Mutating a nanobody against a CBS domain-containing protein

The target was a CBS domain-containing protein from Actinomycetes.

Target sequence: MSAAAPTVAEVMLRRPTRHTADITVGAARAALEESPKFHLLLLVHDGVLVGTLDDGDLAAHADEASPARDLASRDGRTVGPAAPADPVRQDMRTTGIRRLAVVDEGMRLLGLLCLTASGSGFCTDDGVDEMRRARRSD

Starting nanobody, numbered sequentially along the chain: QVQLQESGGGLVQAGGSLRLSCAASGSHIEYYTVTWYRQAPGKQREWVATMKYGRPPEYASSVEGRFTLSRDNAKNTVYLQMNSLKPEDTAVYYCNLDIFGVNYWGQGTQVTVSS

Computed backbone of the complex, before any changes:
């Protein structure tokens, strides 16, 4: 049936962790430290992606109480749901971008596209759940 | 290792036509935003036209109706067809490819329109 190459929408994580657009620099840094697998924070207001933050963005010298959105990239780390997944995967590897917010034309957040460590595929909801269980059983 | 190469510039008489090419290697040009800019000597770089995946092309008002964007995905190339050229179109034309917020530029191609 699915002989056609999958789209971004078909391989994205559908329930990515979100943060309020009001998050402070300090809280954003803590969020990235707590979950090293994220590598990208999604700032959302009323379902609309306001910006993304990575480690590099938060390395900037800024007051911990100030709004993190002032450091965020608005459009940079996004991709549309209809794009074909494998060409996008290849370009993510080439550019060094490992996480992308999946948004529609109105910037509504639909999901998160996440490369596996090898870059040969995408993280799945089942794989993420498995890693969480493995960490707890230590 | 994403690289862009502009080509197709040259000397042409006013009223003439040229087709510029922006060929990409190391990426898939089809799925991303390609923008043409131009820069005349002593002036700031100005926006000319933009092609976004899945959207109609957009043009600066100074070129609308005269310039047309198109794409050949098999050659990983975007074209700028420039018709009814005017001396005011004289500039170095640059192609920009925006992949996930990372911007790549070519070296530019000279267009010179004589009276």
């Amino acid at each position: 049936m699915s002989a056609a190459a999958p789209t971004v929408a078909e391989v994205m994580l559908r329930r990515p962790t979100r943060h309020t657009a009001d998050i402070t620099v300090g809280a954003a840094r803590a969020a990235l430290e707590e979950s090293p697998k994220f590598h990208l924070l999604l700032l959302v207001h009323d379902g609309v992606l306001v910006g993304t933050l990575d480690d590099g963005d938060l390395a900037a010298h800024a007051d911990e109480a100030s709004p993190a959105r002032d450091l965020a990239s608005r459009d940079g780390r996004t991709v549309g749901p209809a794009a074909p997944a494998d060409p996008v995967r290849q370009d993510m590897r080439t550019t060094g971008i490992r996480r992308l917010a999946v948004v529609d034309e109105g910037m509504r957040l639909l999901g998160l596209l996440c490369l596996t460590a090898s870059g040969s595929g995408f993280c799945t909801d089942d794989g993420v759940d498995e890693m969480r269980r493995a960490r707890r059983s230590d | 290792q994403v690289q862009l190469q502009e080509s197709g510039g040259g000397l042409v008489q006013a009223g003439g036509s040229l087709r510029l090419s922006c060929a990409a290697s190391g990426s898939h040009i089809e799925y991303y935003t390609v923008t043409w800019y131009r820069q005349a000597p002593g002036k700031q770089r100005e926006w000319v036209a933009t092609m976004k995946y899945g959207r109609p092309p957009e043009y600066a008002s100074s070129v609308e109706g005269r310039f047309t964007l198109s794409r050949d995905n098999a050659k990983n190339t975007v074209y700028l067809q420039m018709n009814s050229l005017k001396p005011e179109d004289t500039a170095v034309y640059y192609c920009n490819l925006d992949i996930f917020g990372v911007n790549y530029w070519g070296q530019g191609t000279q267009v010179t329109v004589s009276s």

All structures and effects on binding described here were predicted by computer, not measured in a laboratory.

Mutant 1. P57N/I99L/V102L changed the starting nanobody in CDR2 and CDR3. P57 had no lasting contact with the target, I99 rested on target T95, and V102 grazed target I97. The predicted effect on binding was a large step upward, and this mutant became the working design. The new residues behaved much like the old: N57 stayed clear, L99 lay on T95 and L102 grazed I97. Elsewhere, binder Y53 picked up target A82, and binder H28 lost a hydrogen bond to target Q90. These small shifts did not explain the gain, and no single mutation could be credited.

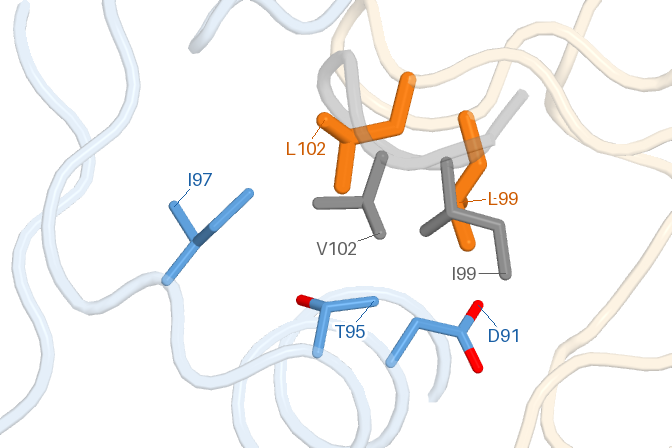
I99L and V102L near target D91, T95 and I97, with old side chains in gray, new ones in orange and target residues in blue. Each close-up shows one of several predicted models, with close polar atoms joined by dashes; the text counts only contacts that most of the models share.

Mutant 2. H28S shortened a CDR1 histidine that lay against P87, Q90 and D91 on a target helix, hydrogen bonding to D91 through both side chain and backbone. When H28S was applied, predicted binding weakened sharply, and the mutation was dropped. The model could no longer place the nanobody reliably. Serine can form hydrogen bonds, but it probably lacked the reach and the flat surface of the histidine ring.

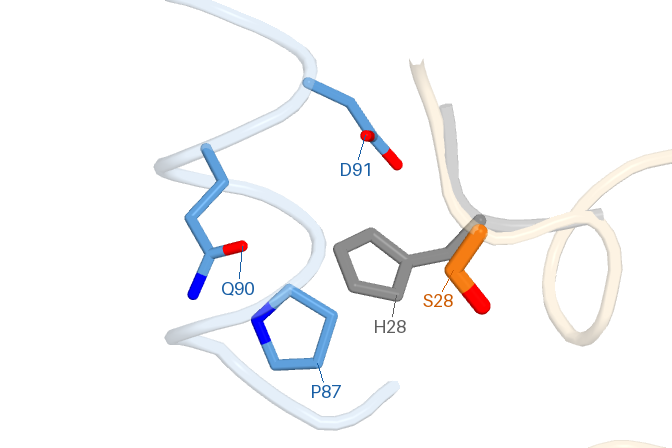
H28S laid onto the earlier design's pose, beside target P87, Q90 and D91.

Mutant 3. F100L replaced the CDR3 phenylalanine that nestled among target V79, V88, D91, M92, I97 and L100, its backbone hydrogen bonded to that of target R77. On this prediction, F100L would make binding much weaker, so the phenylalanine stayed. No dependable binding arrangement emerged. Leucine is also hydrophobic, but it is smaller and branched, and likely filled this largely nonpolar pocket less well.

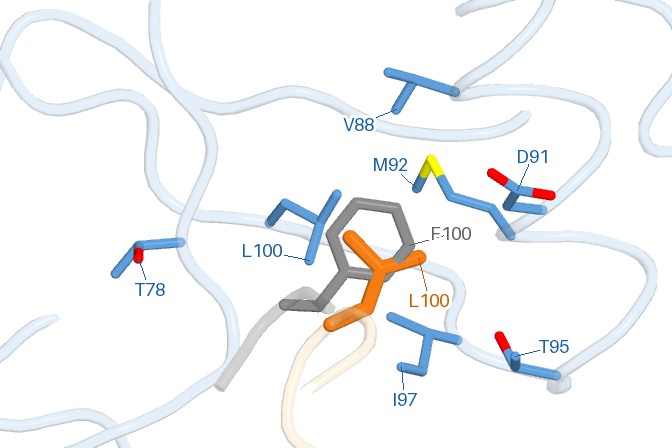
F100L among target T78, V88, D91, M92, T95, I97 and L100.

Mutant 4. G101A added a methyl group to a CDR3 glycine that brushed the target loop at D75 and G76. From what the model said, G101A likely diminished binding greatly, and it was discarded. The mutant's position on the target was uncertain. There may have been no room for a side chain, or CDR3 may have needed a backbone bend that glycine adopts more easily than other residues.

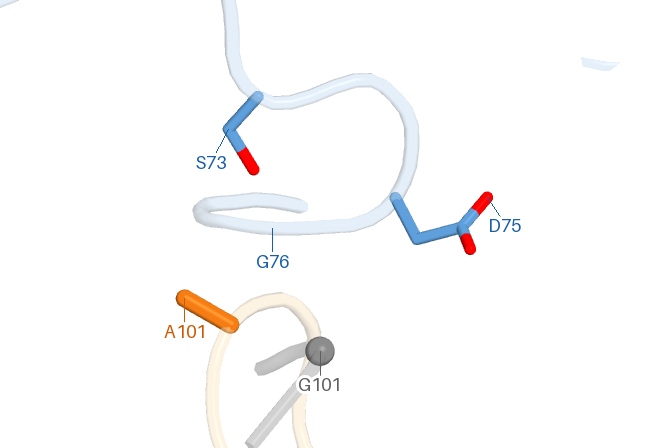
G101A laid onto the earlier design's pose, near target S73, D75 and G76.

Mutant 5. Y31A removed a CDR1 aromatic ring that lay across target A83, P84 and P87. With Y31A, the binder was expected to bind more tightly, and this became the working design. A31 touched only P84, but other contacts appeared. Binder H28 regained its hydrogen bond to target Q90, binder F100 added a backbone hydrogen bond with target G76, and binder L102 settled against target D75. Losing the bulky ring may have let both loops seat better, so a residue that touched the target was not necessarily helping.

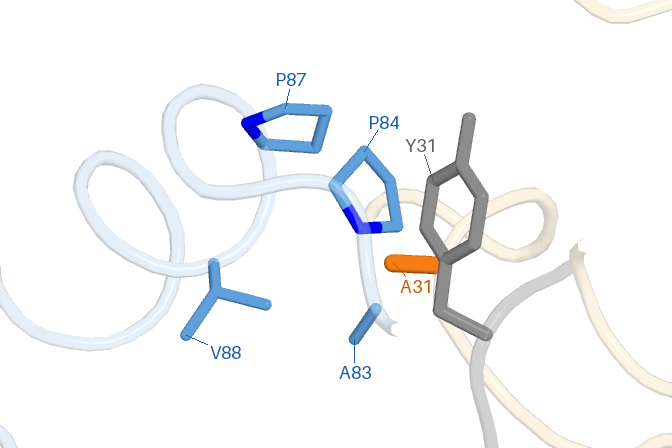
Y31A beside target A83, P84, P87 and V88.

Mutant 6. F100Y added a hydroxyl to the CDR3 ring. In the working design, F100 contacted target G76, V88, D91, M92, I97 and L100, and its backbone paired with target G76, R77 and T78. Predicted binding moved steeply downward, and the mutation was not kept. Y100 held only the backbone bond to R77 and the contacts with target I97 and L100. The pocket probably could not accommodate the extra length and polarity of the hydroxyl, so being aromatic was not enough.

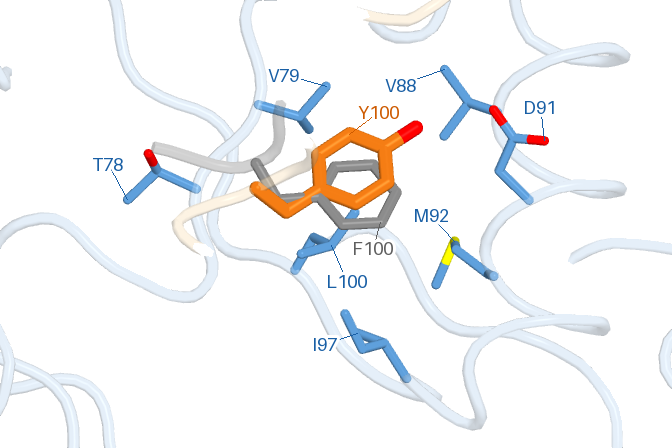
F100Y among target T78, V79, V88, D91, M92, I97 and L100.

Mutant 7. R55G/L99R/F100Y combined a CDR2 change with two in CDR3. R55 had only glancing contact with target E105, as did L99 with target D91, while F100 occupied the pocket. When these mutations were applied, modelled binding weakened severely, and the working design stood. No trustworthy complex was predicted. F100Y had been very damaging alone and could account for this, leaving the effects of R55G and L99R unknown.

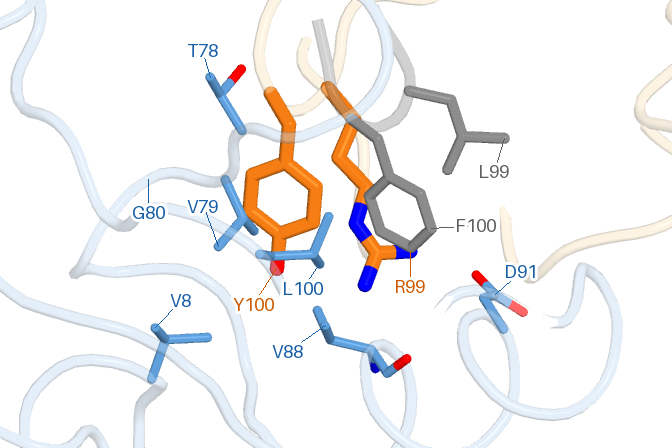
F100Y and L99R laid onto the earlier design's pose, near target T78, V79, V88, D91 and L100.

Mutant 8. H28L put a nonpolar side chain in place of the histidine that rested on target P87, Q90 and D91 and hydrogen bonded to the latter two. On this prediction, H28L would make binding far weaker, and it was set aside. The model found no convincing placement. Leucine offers similar bulk but no side-chain hydrogen bonds, which suggested that this polar face of the helix needed more than something to cover it.

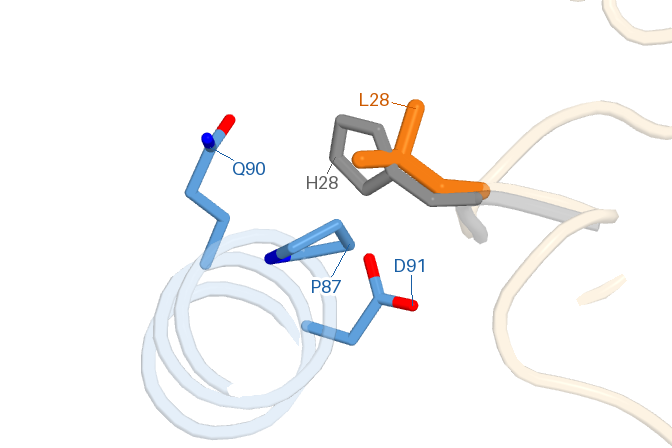
H28L laid onto the earlier design's pose, beside target P87, Q90 and D91.

Mutant 9. R55K exchanged one positive residue for another in CDR2, where the arginine just reached target E105. From what the model said, R55K likely had little or no effect on binding, and the working design kept R55. The lysine made no persistent contact with the target. The arginine's light touch on E105 had apparently contributed little.

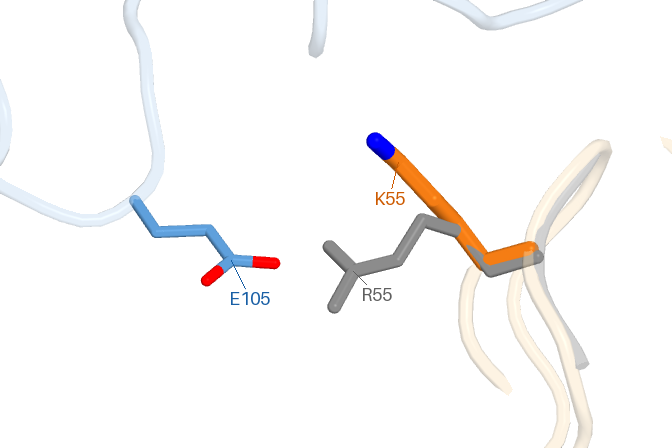
R55K near target E105.

Mutant 10. L102D introduced a negative charge into CDR3, where the leucine lay against target D75 and G76. With L102D, the binder was expected to bind much less tightly, and the mutation was rejected. Its docking could not be predicted with confidence. Repulsion between the new aspartate and target D75 was a plausible cause.

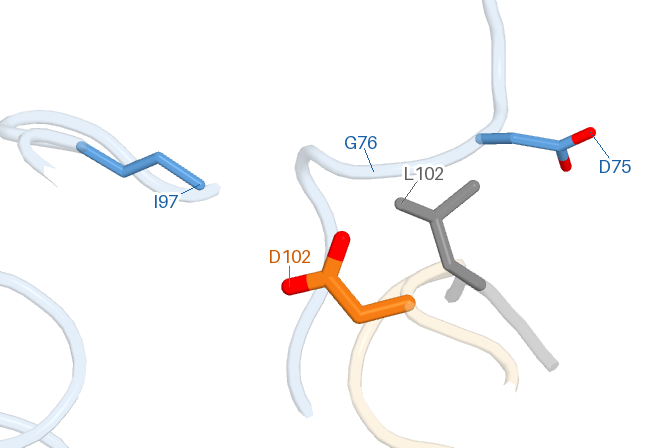
L102D laid onto the earlier design's pose, near target D75, G76 and I97.

Mutant 11. S27E placed a longer, acidic side chain in CDR1, where the serine skimmed target D91. The predicted direction for binding was strongly downward, and S27 was retained. The model did not settle on a reliable complex. Glutamate may have been repelled by D91 or crowded it, disturbing the hydrogen bonds that the neighboring binder H28 made there.

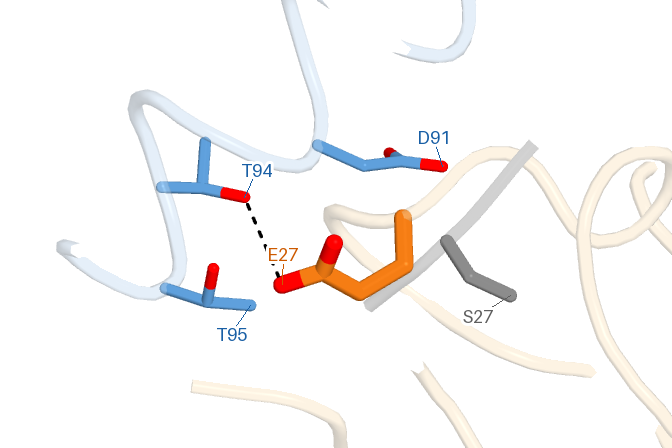
S27E near target D91, T94 and T95.

Mutant 12. E30Q/R55K/F100L altered all three CDRs. E30 sat against target P87, R55 lightly touched target E105, and F100 filled the pocket while pairing with the target's G76 to T78 backbone. When the set was applied, predicted binding weakened, and it was not adopted. Q30 only grazed P87, K55 formed a salt bridge with E105, and binder G101 gained a backbone bond with target G76. The leucine at binder position 100 kept backbone bonds to R77 and T78, but its packing shrank to target I97 and L100. Given the earlier single mutants, the underfilled pocket was the likeliest cause, although E30Q was never tested alone.

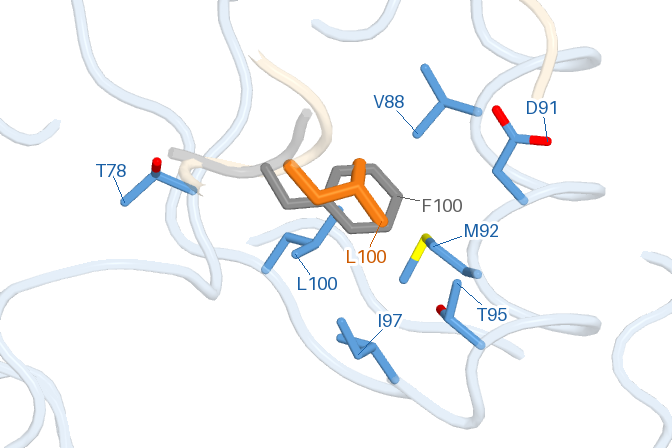
F100L among target T78, V88, D91, M92, T95, I97 and L100.

Mutant 13. L102A trimmed the CDR3 leucine that leaned on target D75 and G76. On this prediction, L102A would make binding about the same, and L102 remained in the working design. The alanine still brushed both residues. Leucine's bulk thus seemed dispensable, which supported the idea that aspartate had done harm through its charge rather than its smaller size.

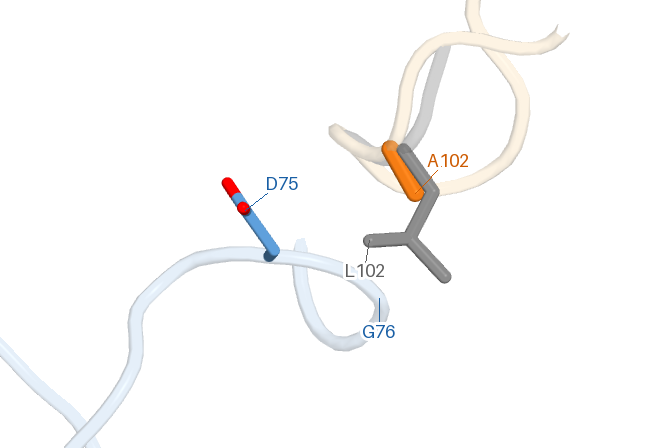
L102A beside target D75 and G76.

Mutant 14. T33P changed a CDR1 threonine that had no stable contact with the target. From what the model said, T33P likely enhanced binding, and the mutant became the working design. P33 did not engage the target either. Binder G101 gained a backbone hydrogen bond with target G76, while binder F100 lost its own bond to G76 and its contact with target V88, and binder Y53 left target A83. These exchanges did not clearly explain the gain. Proline restricts the backbone and may have steadied CDR1 in a favorable shape.

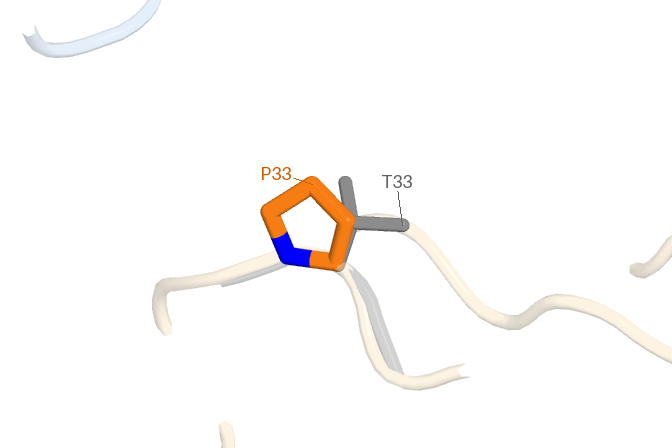
T33P, with no target residue close enough to be drawn.

Mutant 15. H28P/A31Y/L102R replaced the histidine bonded to target Q90 and D91, the alanine touching target P84, and the leucine against target D75 and G76. With these mutations, the binder was expected to bind far less tightly, and none was carried forward. P28 made no hydrogen bonds and only skimmed target P87 and D91. Y31 rested on P84, and R102 turned to target T95, hydrogen bonding to its backbone. Among other shifts, binder K52 lost a salt bridge with target E105. Proline has neither histidine's polar ring nor a backbone NH, making H28P a strong suspect, but the returning tyrosine or the arginine could also have contributed.

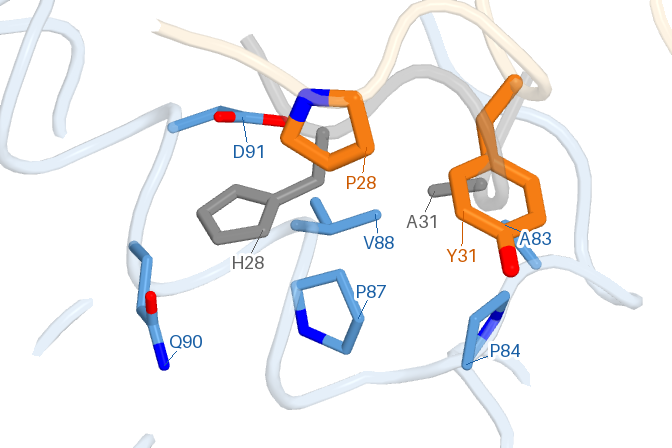
H28P and A31Y near target A83, P84, P87, V88, Q90 and D91.

Mutant 16. H28Y put a larger polar ring in place of the histidine that lay on target P87, Q90 and D91. Predicted binding went downward, and the working design was unchanged. Y28 still contacted P87 and Q90, hydrogen bonded to Q90 and kept the backbone bond to D91, but its side chain no longer engaged D91. In CDR3, F100 regained target V88, while G101 lost its bond to target G76 and L102 slipped off target D75. Tyrosine apparently did part of histidine's job, which may explain why the loss was milder than those seen earlier with serine or leucine.

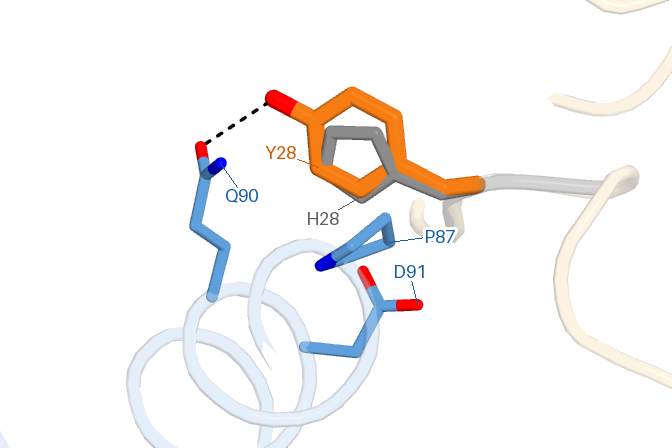
H28Y beside target P87, Q90 and D91.

Mutant 17. Y32R replaced a CDR1 tyrosine that lay against target V88 and D91 and hydrogen bonded to D91. When Y32R was applied, predicted binding weakened greatly, and the tyrosine was kept. R32 formed no salt bridge with D91 and instead bonded to the backbone of target T78. Binder Y53 and R55 gained some packing, but the binder lost the K52 salt bridge to target E105 and the backbone bonds from F100 to target T78 and from G101 to target G76. The flexible arginine probably both vacated the tyrosine's place on the helix and disturbed CDR3's pairing with the target loop.

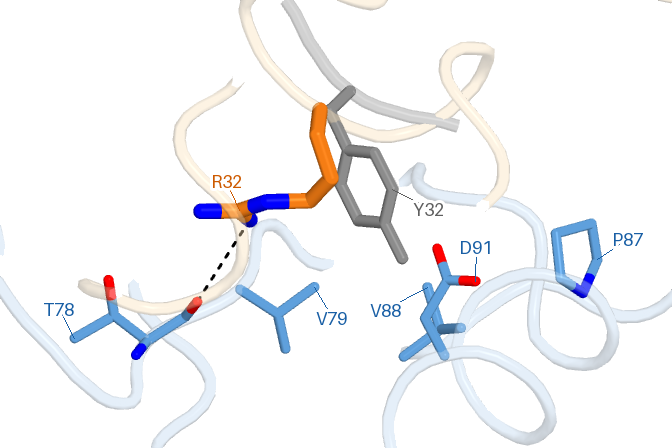
Y32R near target T78, V79, P87, V88 and D91.

The best design overall was mutant 14, carrying Y31A/T33P/P57N/I99L/V102L. It was predicted to bind far better than the starting nanobody, with a confidently modelled interface.

Final sequence: QVQLQESGGGLVQAGGSLRLSCAASGSHIEAYPVTWYRQAPGKQREWVATMKYGRPNEYASSVEGRFTLSRDNAKNTVYLQMNSLKPEDTAVYYCNLDLFGLNYWGQGTQVTVSS

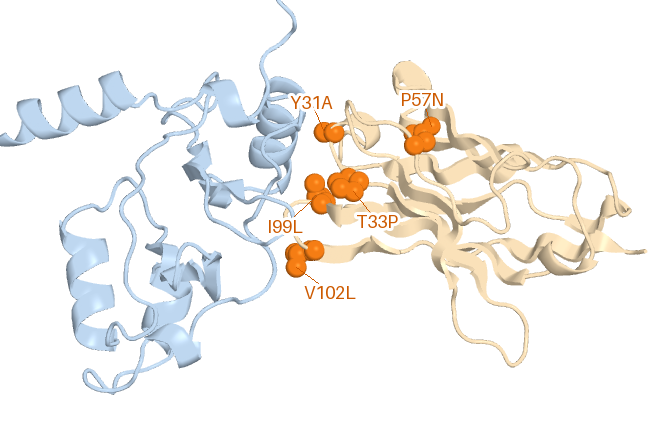
The whole final complex, with the target in pale blue, the binder in pale orange and the side chains that differ from the start as orange spheres.

Against this target, the predictions favored a binder that gripped the helix around D91 and the neighboring pocket together. On the helix, they favored histidine at binder position 28, hydrogen bonding to target Q90 and D91, and tyrosine at 32, covering target V88 and also bonding to D91. In the pocket lined by target M92, I97 and L100, they favored phenylalanine at binder position 100 over both the smaller leucine and the more polar tyrosine. Glycine at 101 was preferred to alanine, with the backbones of binder residues 100 and 101 pairing with target G76 to T78.

Around this core, the predictions favored a small residue at binder position 31 and proline at 33, while 102 accepted leucine or alanine. Binder K52 and R55 formed salt bridges with target E105 in the final model, although lysine had served about as well at 55. The changes to avoid were acidic side chains at binder positions 27 and 102, next to target D91 and D75, and the tested replacements of H28, Y32, F100 and G101. The predicted gains came from leaving those four residues intact and adjusting the positions around them.